The target is an MD-2-related lipid-recognition domain-containing protein from the black soldier fly, Hermetia illucens, and the sequence used may be just one domain of it. The site combines an exposed run of strand with neighbouring loops and helices, and the binder is a 64-residue minibinder with two helices. All structures and outcomes here are computed, so however believable they look, none has been measured.

Target sequence: MFAEKPLVFLFFLNLIGCSKGLNPMFCARLVSVKEWNDYNYVNFTISPQTVNSTIKYDPTIDVKQDVMQCYIAIEGYMESKGRKLTVVNEVLDLCAIFAGKEMNIMTLLILMPFRQVRTMPQKCPVKKGFYFAKDVVMDTSQYPTVLPEAVFTVKVKLMLNQKDDMKTVYRATVVGQAKRISRRKSCSNIKV

Starting binder, the first lead: MIKLTEEELEIIQFSLYYLFFYILRKYADSDDDDDDDDFEKLEKLTKLKSKIQKKLNEIYKEQQ

A model of the two together, with the target as the first chain:
Amino acid sequence: MFAEKPLVFLFFLNLIGCSKGLNPMFCARLVSVKEWNDYNYVNFTISPQTVNSTIKYDPTIDVKQDVMQCYIAIEGYMESKGRKLTVVNEVLDLCAIFAGKEMNIMTLLILMPFRQVRTMPQKCPVKKGFYFAKDVVMDTSQYPTVLPEAVFTVKVKLMLNQKDDMKTVYRATVVGQAKRISRRKSCSNIKV
Amino acid sequence: MIKLTEEELEIIQFSLYYLFFYILRKYADSDDDDDDDDFEKLEKLTKLKSKIQKKLNEIYKEQQ
């Protein structure tokens, strides 16, 4: 009975693409990454890299104490015509997302690759321990085709609710560049 | 004051993102540098999306 809402989003995206015949794809490269941890609470490393004009991640998380409730703040923006265009700027309840409460297509696209890996956290409470994944791919074939080519920046903050105080324990800034491709060309032959 | 259910807020949030992407593509594809109306709409939509998400988070917290 779960996951119906994410399937509705994916179905809608497919209908838009099907009406136009071949869907364009995006290829991407990593420009930069910055990470910060409060090591008393977490040691989270996303380890991003560009492989064949595709961004992939080898994340590891050492959770230092049980986490009963946590939030993720996501700010995503792109530069267009000399202006900063903010596409997403939201604080999300990660525990609600683990329970299937997600209707936001941009946060779905950003978080889904990590959520689908069984060796990453899957529910709250998140137990103290070590979590990891390998070759987590940023799959741009599911991106809305209306998104422009751009240099994009994604900033994330992981926040824990500690004694009624929200404490940021992890921050990351990822800068990438996306190029649209057409007619199902392979990203391995595309220079971004 | 309008009271909206969780499901109604989720539908609204989905619709706001769809409208946002429609206007974003129009703005980005325009050769006209004077797109201030579309840019202003994008900013207002981003603020509204944030407000809807805050309300959803309050509802989710009450369910825990």

## Trial 1: Position 53

What does Q53N do in the binder's second helix? It is predicted to destabilize the complex. Q53 rests against the target's E90 and L92, while the shorter asparagine hydrogen-bonds to E90 but no longer reaches L92. The binder's Q13 and Y17 also lose their hydrogen bonds to E90, so the new bond may not repay what is lost. The current lead keeps Q53.

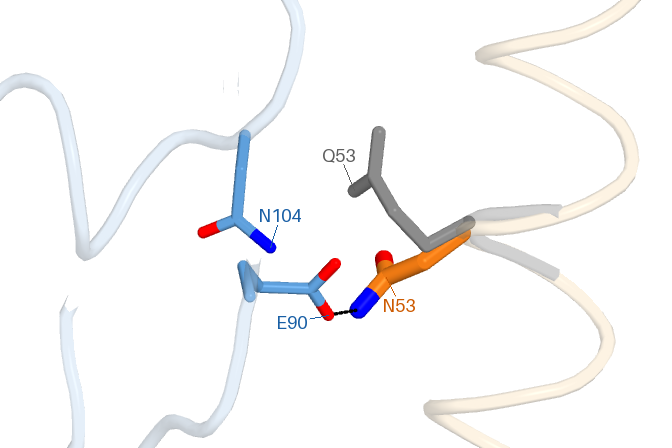
Q53N near the target's E90 and N104, with the old binder laid onto the new pose, the old side chain gray, the new one orange and target residues blue. Each close-up shows one of several predicted models, with close polar atoms joined by dashes; the text follows the consensus of the predictions, so the two can differ.

## Trial 2: Position 49

How does K49R fare in the same helix? It is predicted to bind far better. Lysine hydrogen-bonds to the backbone of the target's V87, and arginine keeps that bond while adding a salt bridge to E90. Its longer reach and broad charged tip probably let it serve both partners. The binder's E43 also picks up the target's L85 and T86, although Q13 lets go of E90. K49R enters the current lead.

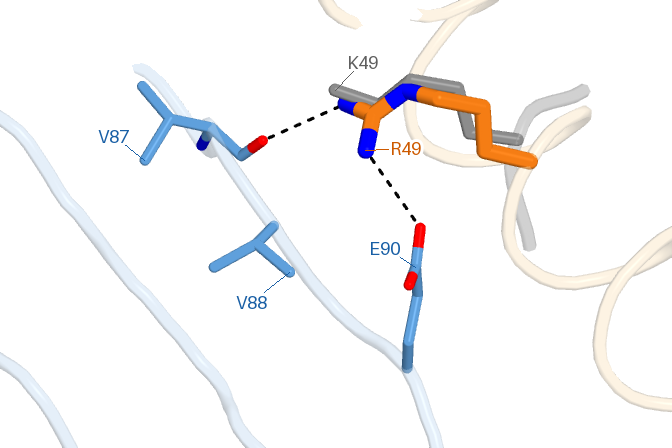
K49R with the target's V87, V88 and E90.

## Trial 3: Positions 14 and 43

What follows from F14A+E43Q? The pair is predicted to be harmless, with no gain either. In the first helix, F14 lies against the target's V8 and F11, and alanine has no lasting contact. In the second, glutamine keeps E43's hydrogen bond to the backbone of the target's T86 but drops its other contacts. The lost packing seems to matter little, and the current lead stands.

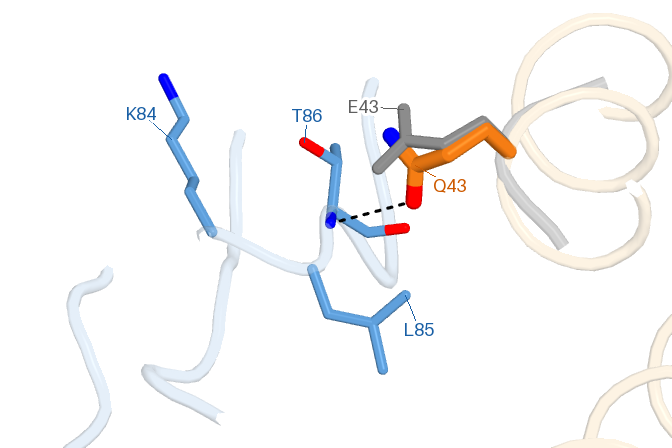
E43Q beside the target's K84, L85 and T86.

## Trial 4: Position 25

Does R25K, in the first helix, make a difference? The modelled interaction stays about as strong. R25 leans on the target's V146 and sits near the like-charged R180. Lysine still meets V146, plausibly because it also has a long hydrocarbon stem. The current lead retains arginine.

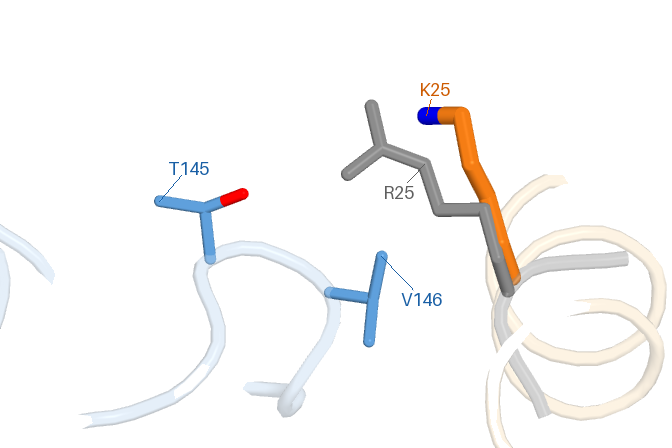
R25K with the target's T145 and V146.

## Trial 5: Positions 28 and 46

What happens with A28E+T46V, one replacement in each helix? The design comes out ahead in the prediction. A28 touches the target's P148, and glutamate preserves that contact while reaching S80 with a hydrogen bond. Valine resembles threonine in shape but has no hydroxyl, so it stays against the target's T86 without the backbone hydrogen bond, and it loses V88. The binder's L24 now meets the target's V146, while E43 disengages. Neither replacement can take the credit alone, and both join the current lead.

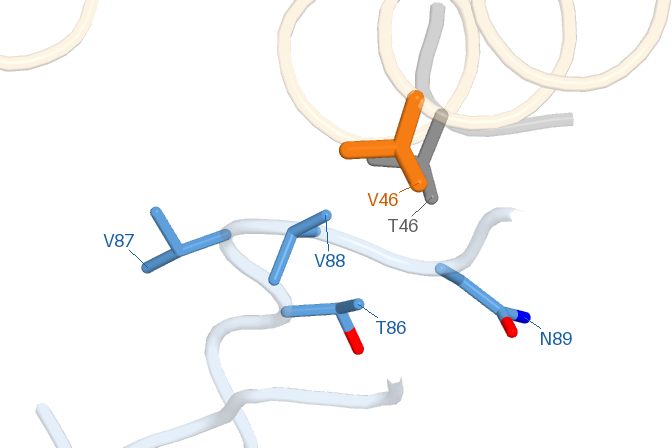
T46V along the target's T86, V87, V88 and N89.

## Trial 6: Positions 18 and 28

How does the first helix take Y18P+E28D? The modelled interaction gets weaker. Y18 has no stable target contact, and proline gains one with the target's F9, but proline tends to distort a helix. Aspartate, shorter than E28, loses the hydrogen bond to the target's S80 and only grazes P148. Either replacement could be responsible, and neither is kept.

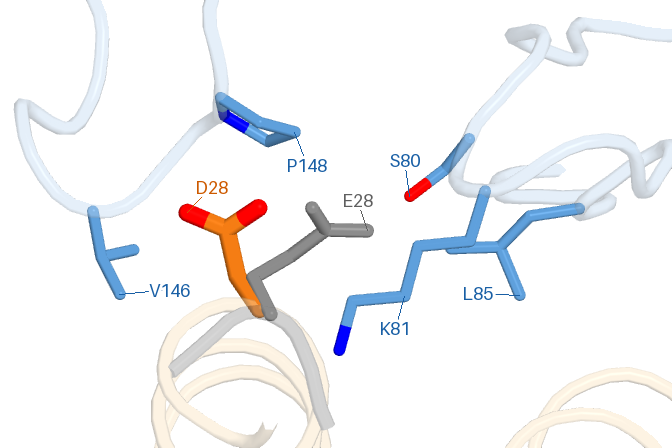
E28D among the target's S80, K81, L85, V146 and P148.

## Trial 7: Positions 14 and 61

What is the effect of F14A+K61A? Predicted binding is essentially unchanged. In the current lead, F14 rests on the target's F12, a contact alanine gives up. K61, late in the second helix, only brushes the target's Q69, Y71 and N161, and alanine is similarly detached. Both positions appear peripheral, and the current lead stays.

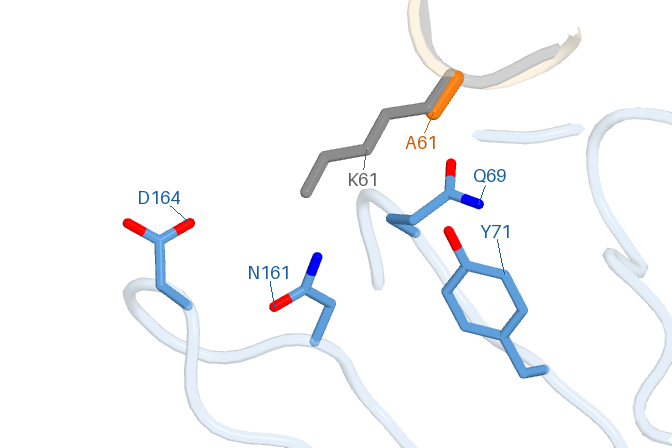
K61A near the target's Q69, Y71, N161 and D164.

## Trial 8: Positions 17 and 20

Where does Y17L+F20M leave the design? It is predicted to bind far worse. In the first helix, Y17 hydrogen-bonds to the target's E90 and lies across N104, I105 and M106, of which leucine keeps only I105 and M106. F20 sits on the target's V87, which the flexible methionine scarcely reaches. The binder shifts its pose, and its F21 comes away from the target's I105 and P144. These rings may help seat the helix, but their roles cannot be separated here. Both remain in the current lead.

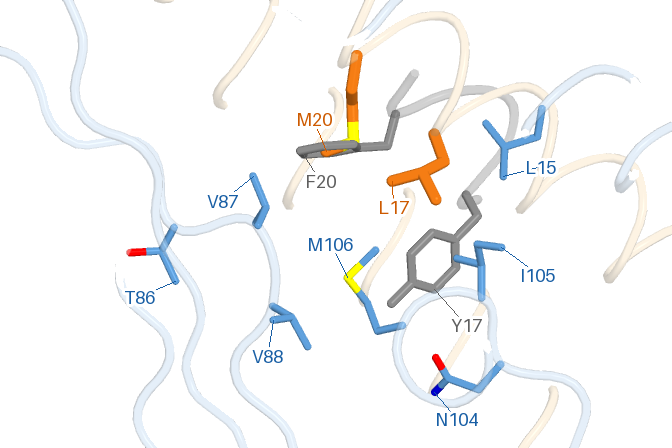
Y17L+F20M with the target's V87, N104, I105, M106 and nearby residues.

## Trial 9: Position 43

What does E43Q do on its own? It comes out level in the prediction. E43 has no persistent target contact in the current lead, whereas glutamine settles against the target's T86 and hydrogen-bonds to its side chain and backbone. These bonds bring no evident benefit, perhaps because they merely replace bonds to water. Glutamate stays.

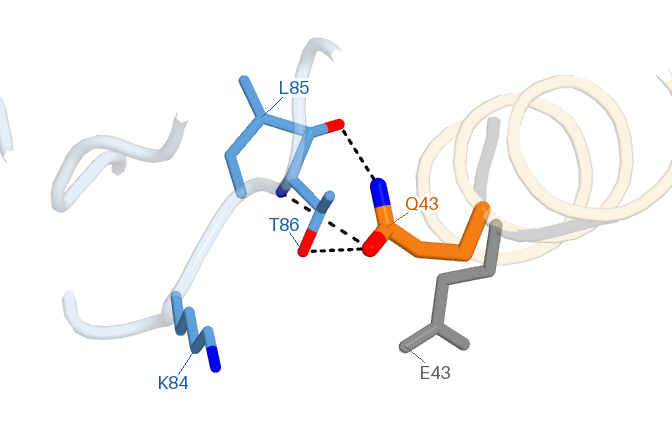
E43Q next to the target's K84, L85 and T86.

## Trial 10: Position 27

How does Y27M play out, late in the first helix? It is predicted to be harmful. Y27 lies against the target's K81, with a backbone hydrogen bond between them, while methionine makes no lasting target contact. A flat ring probably gives the lysine's long stem a better resting surface than a flexible chain does. The current lead keeps Y27.

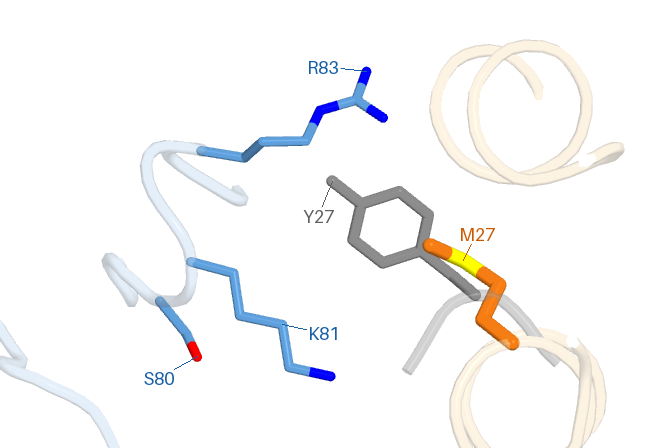
Y27M beside the target's S80, K81 and R83.

## Trial 11: Positions 17 and 25

What comes of Y17S+R25E? The predicted stability of the complex hardly moves. Serine gives up tyrosine's contacts with the target's E90, N104 and M106, but stays on I105 and hydrogen-bonds to its backbone. Glutamate still touches the target's V146 and removes the like-charge pairing of R25 with the target's K20. The effects might offset each other, or both might be small. The current lead is unchanged.

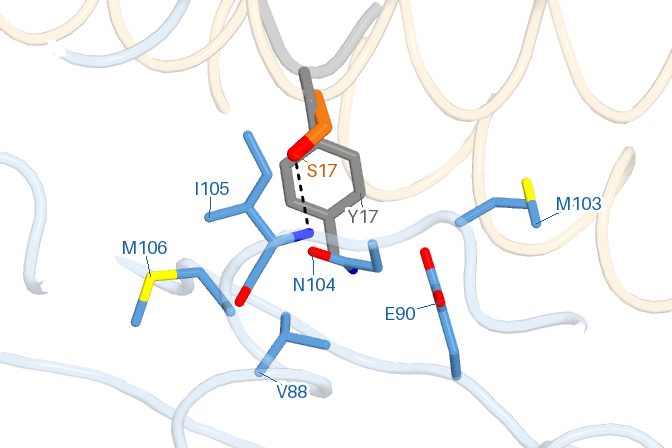
Y17S with the target's V88, E90, M103, N104, I105 and M106.

## Trial 12: Position 25

How does R25K behave in the present background? It is predicted to be neutral. Lysine keeps the contact with the target's V146, and the close approach to the like-charged K20 disappears without apparent benefit. Arginine, lysine and glutamate all reach V146, suggesting that the stem matters more than the charge. R25 stays.

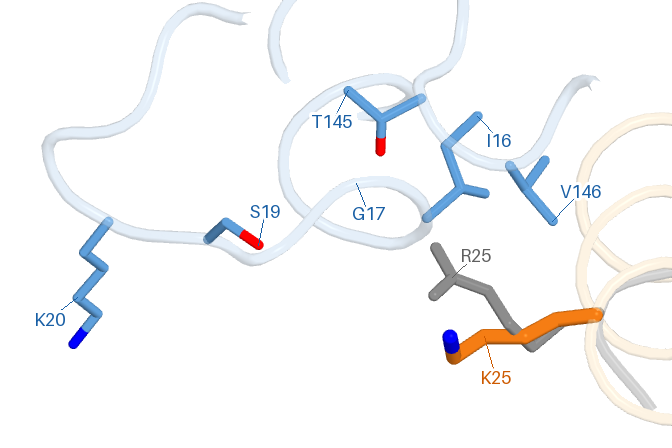
R25K among the target's I16, G17, S19, K20, T145 and V146.

## Trial 13: Positions 39 and 42

What do F39I+L42V bring to the second helix? Together they are predicted to destabilize the complex. F39 spans the target's R83, K84 and L85, and isoleucine misses K84. Valine, like L42, touches the target's L85. Elsewhere, the binder's E28 loses the target's S80 and L24 leaves V146. Smaller side chains that branch near the backbone may cover this strand less well and suit a helix less, though neither replacement is tested alone. The current lead takes neither.

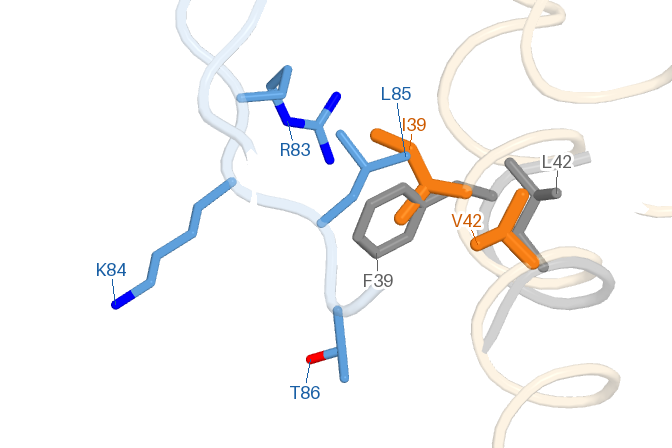
F39I+L42V against the target's R83, K84, L85 and T86.

## Trial 14: Positions 17 and 25

What results from Y17V+R25K? The design is predicted to bind about as well as the current lead, which stands. Of tyrosine's target partners, valine retains only N104, while lysine stays on V146. Since R25K alone is neutral, the ring at 17 appears dispensable. That points toward F20M, or its combination with leucine, as the likely problem in trial 8.

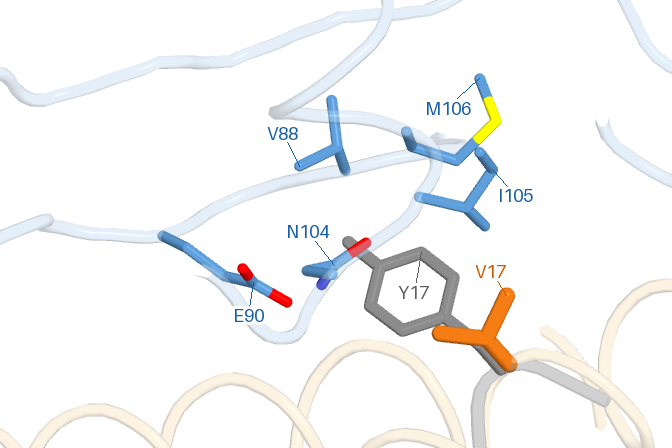
Y17V near the target's V88, E90, N104, I105 and M106.

## Trial 15: Positions 25 and 30

What is the outcome of R25K+S30G? The modelled interaction is neither clearly stronger nor weaker. Lysine again rests on the target's V146. S30, in the loop between the helices, has a backbone hydrogen bond with the target's K81, which glycine only skims. That bond seems to contribute little, and neither replacement is adopted.

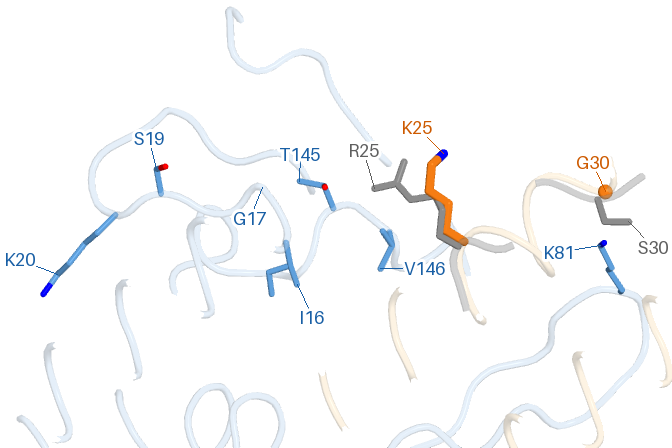
R25K+S30G with the target's K20, K81, V146 and surrounding residues.

## What the target wants

The best design overall carries A28E+T46V+K49R. It is predicted to bind far better than the start, and its modelled interface is a confident one.

Final binder: MIKLTEEELEIIQFSLYYLFFYILRKYEDSDDDDDDDDFEKLEKLVKLRSKIQKKLNEIYKEQQ

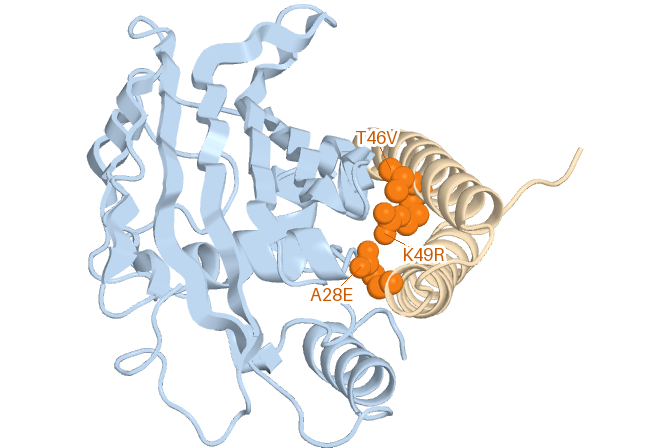
The whole final complex, with the target pale blue, the binder pale orange and the side chains that differ from the start as orange spheres.

The predictions favor a binder that follows the target's strand from R83 to L92. The clearest preference is for arginine at binder position 49, linking the target's V87 backbone to E90. Glutamine at 53 is favored for reaching the target's L92, and the bulky F39 and L42, judged as a pair, cover the region around L85.

In the first helix, the predictions favor tyrosine at 27 against the target's K81, and probably phenylalanine at 20 on V87. Glutamate at 28, reaching the target's S80, is favored in combination with valine at 46 on T86. The binder's F21 fills a nonpolar patch around the target's I105 and V146, and D35 and D36 pair with K81 and R83, though these positions are untested.

Binder positions 14, 25, 30, 43 and 61 tolerate the replacements tried, and 17 accepts serine or valine alongside a change at 25. The predictions argue against shortening Q53, putting methionine at 27, and the pairs Y17L+F20M, Y18P+E28D and F39I+L42V. A new hydrogen bond alone is no guarantee of better predicted binding.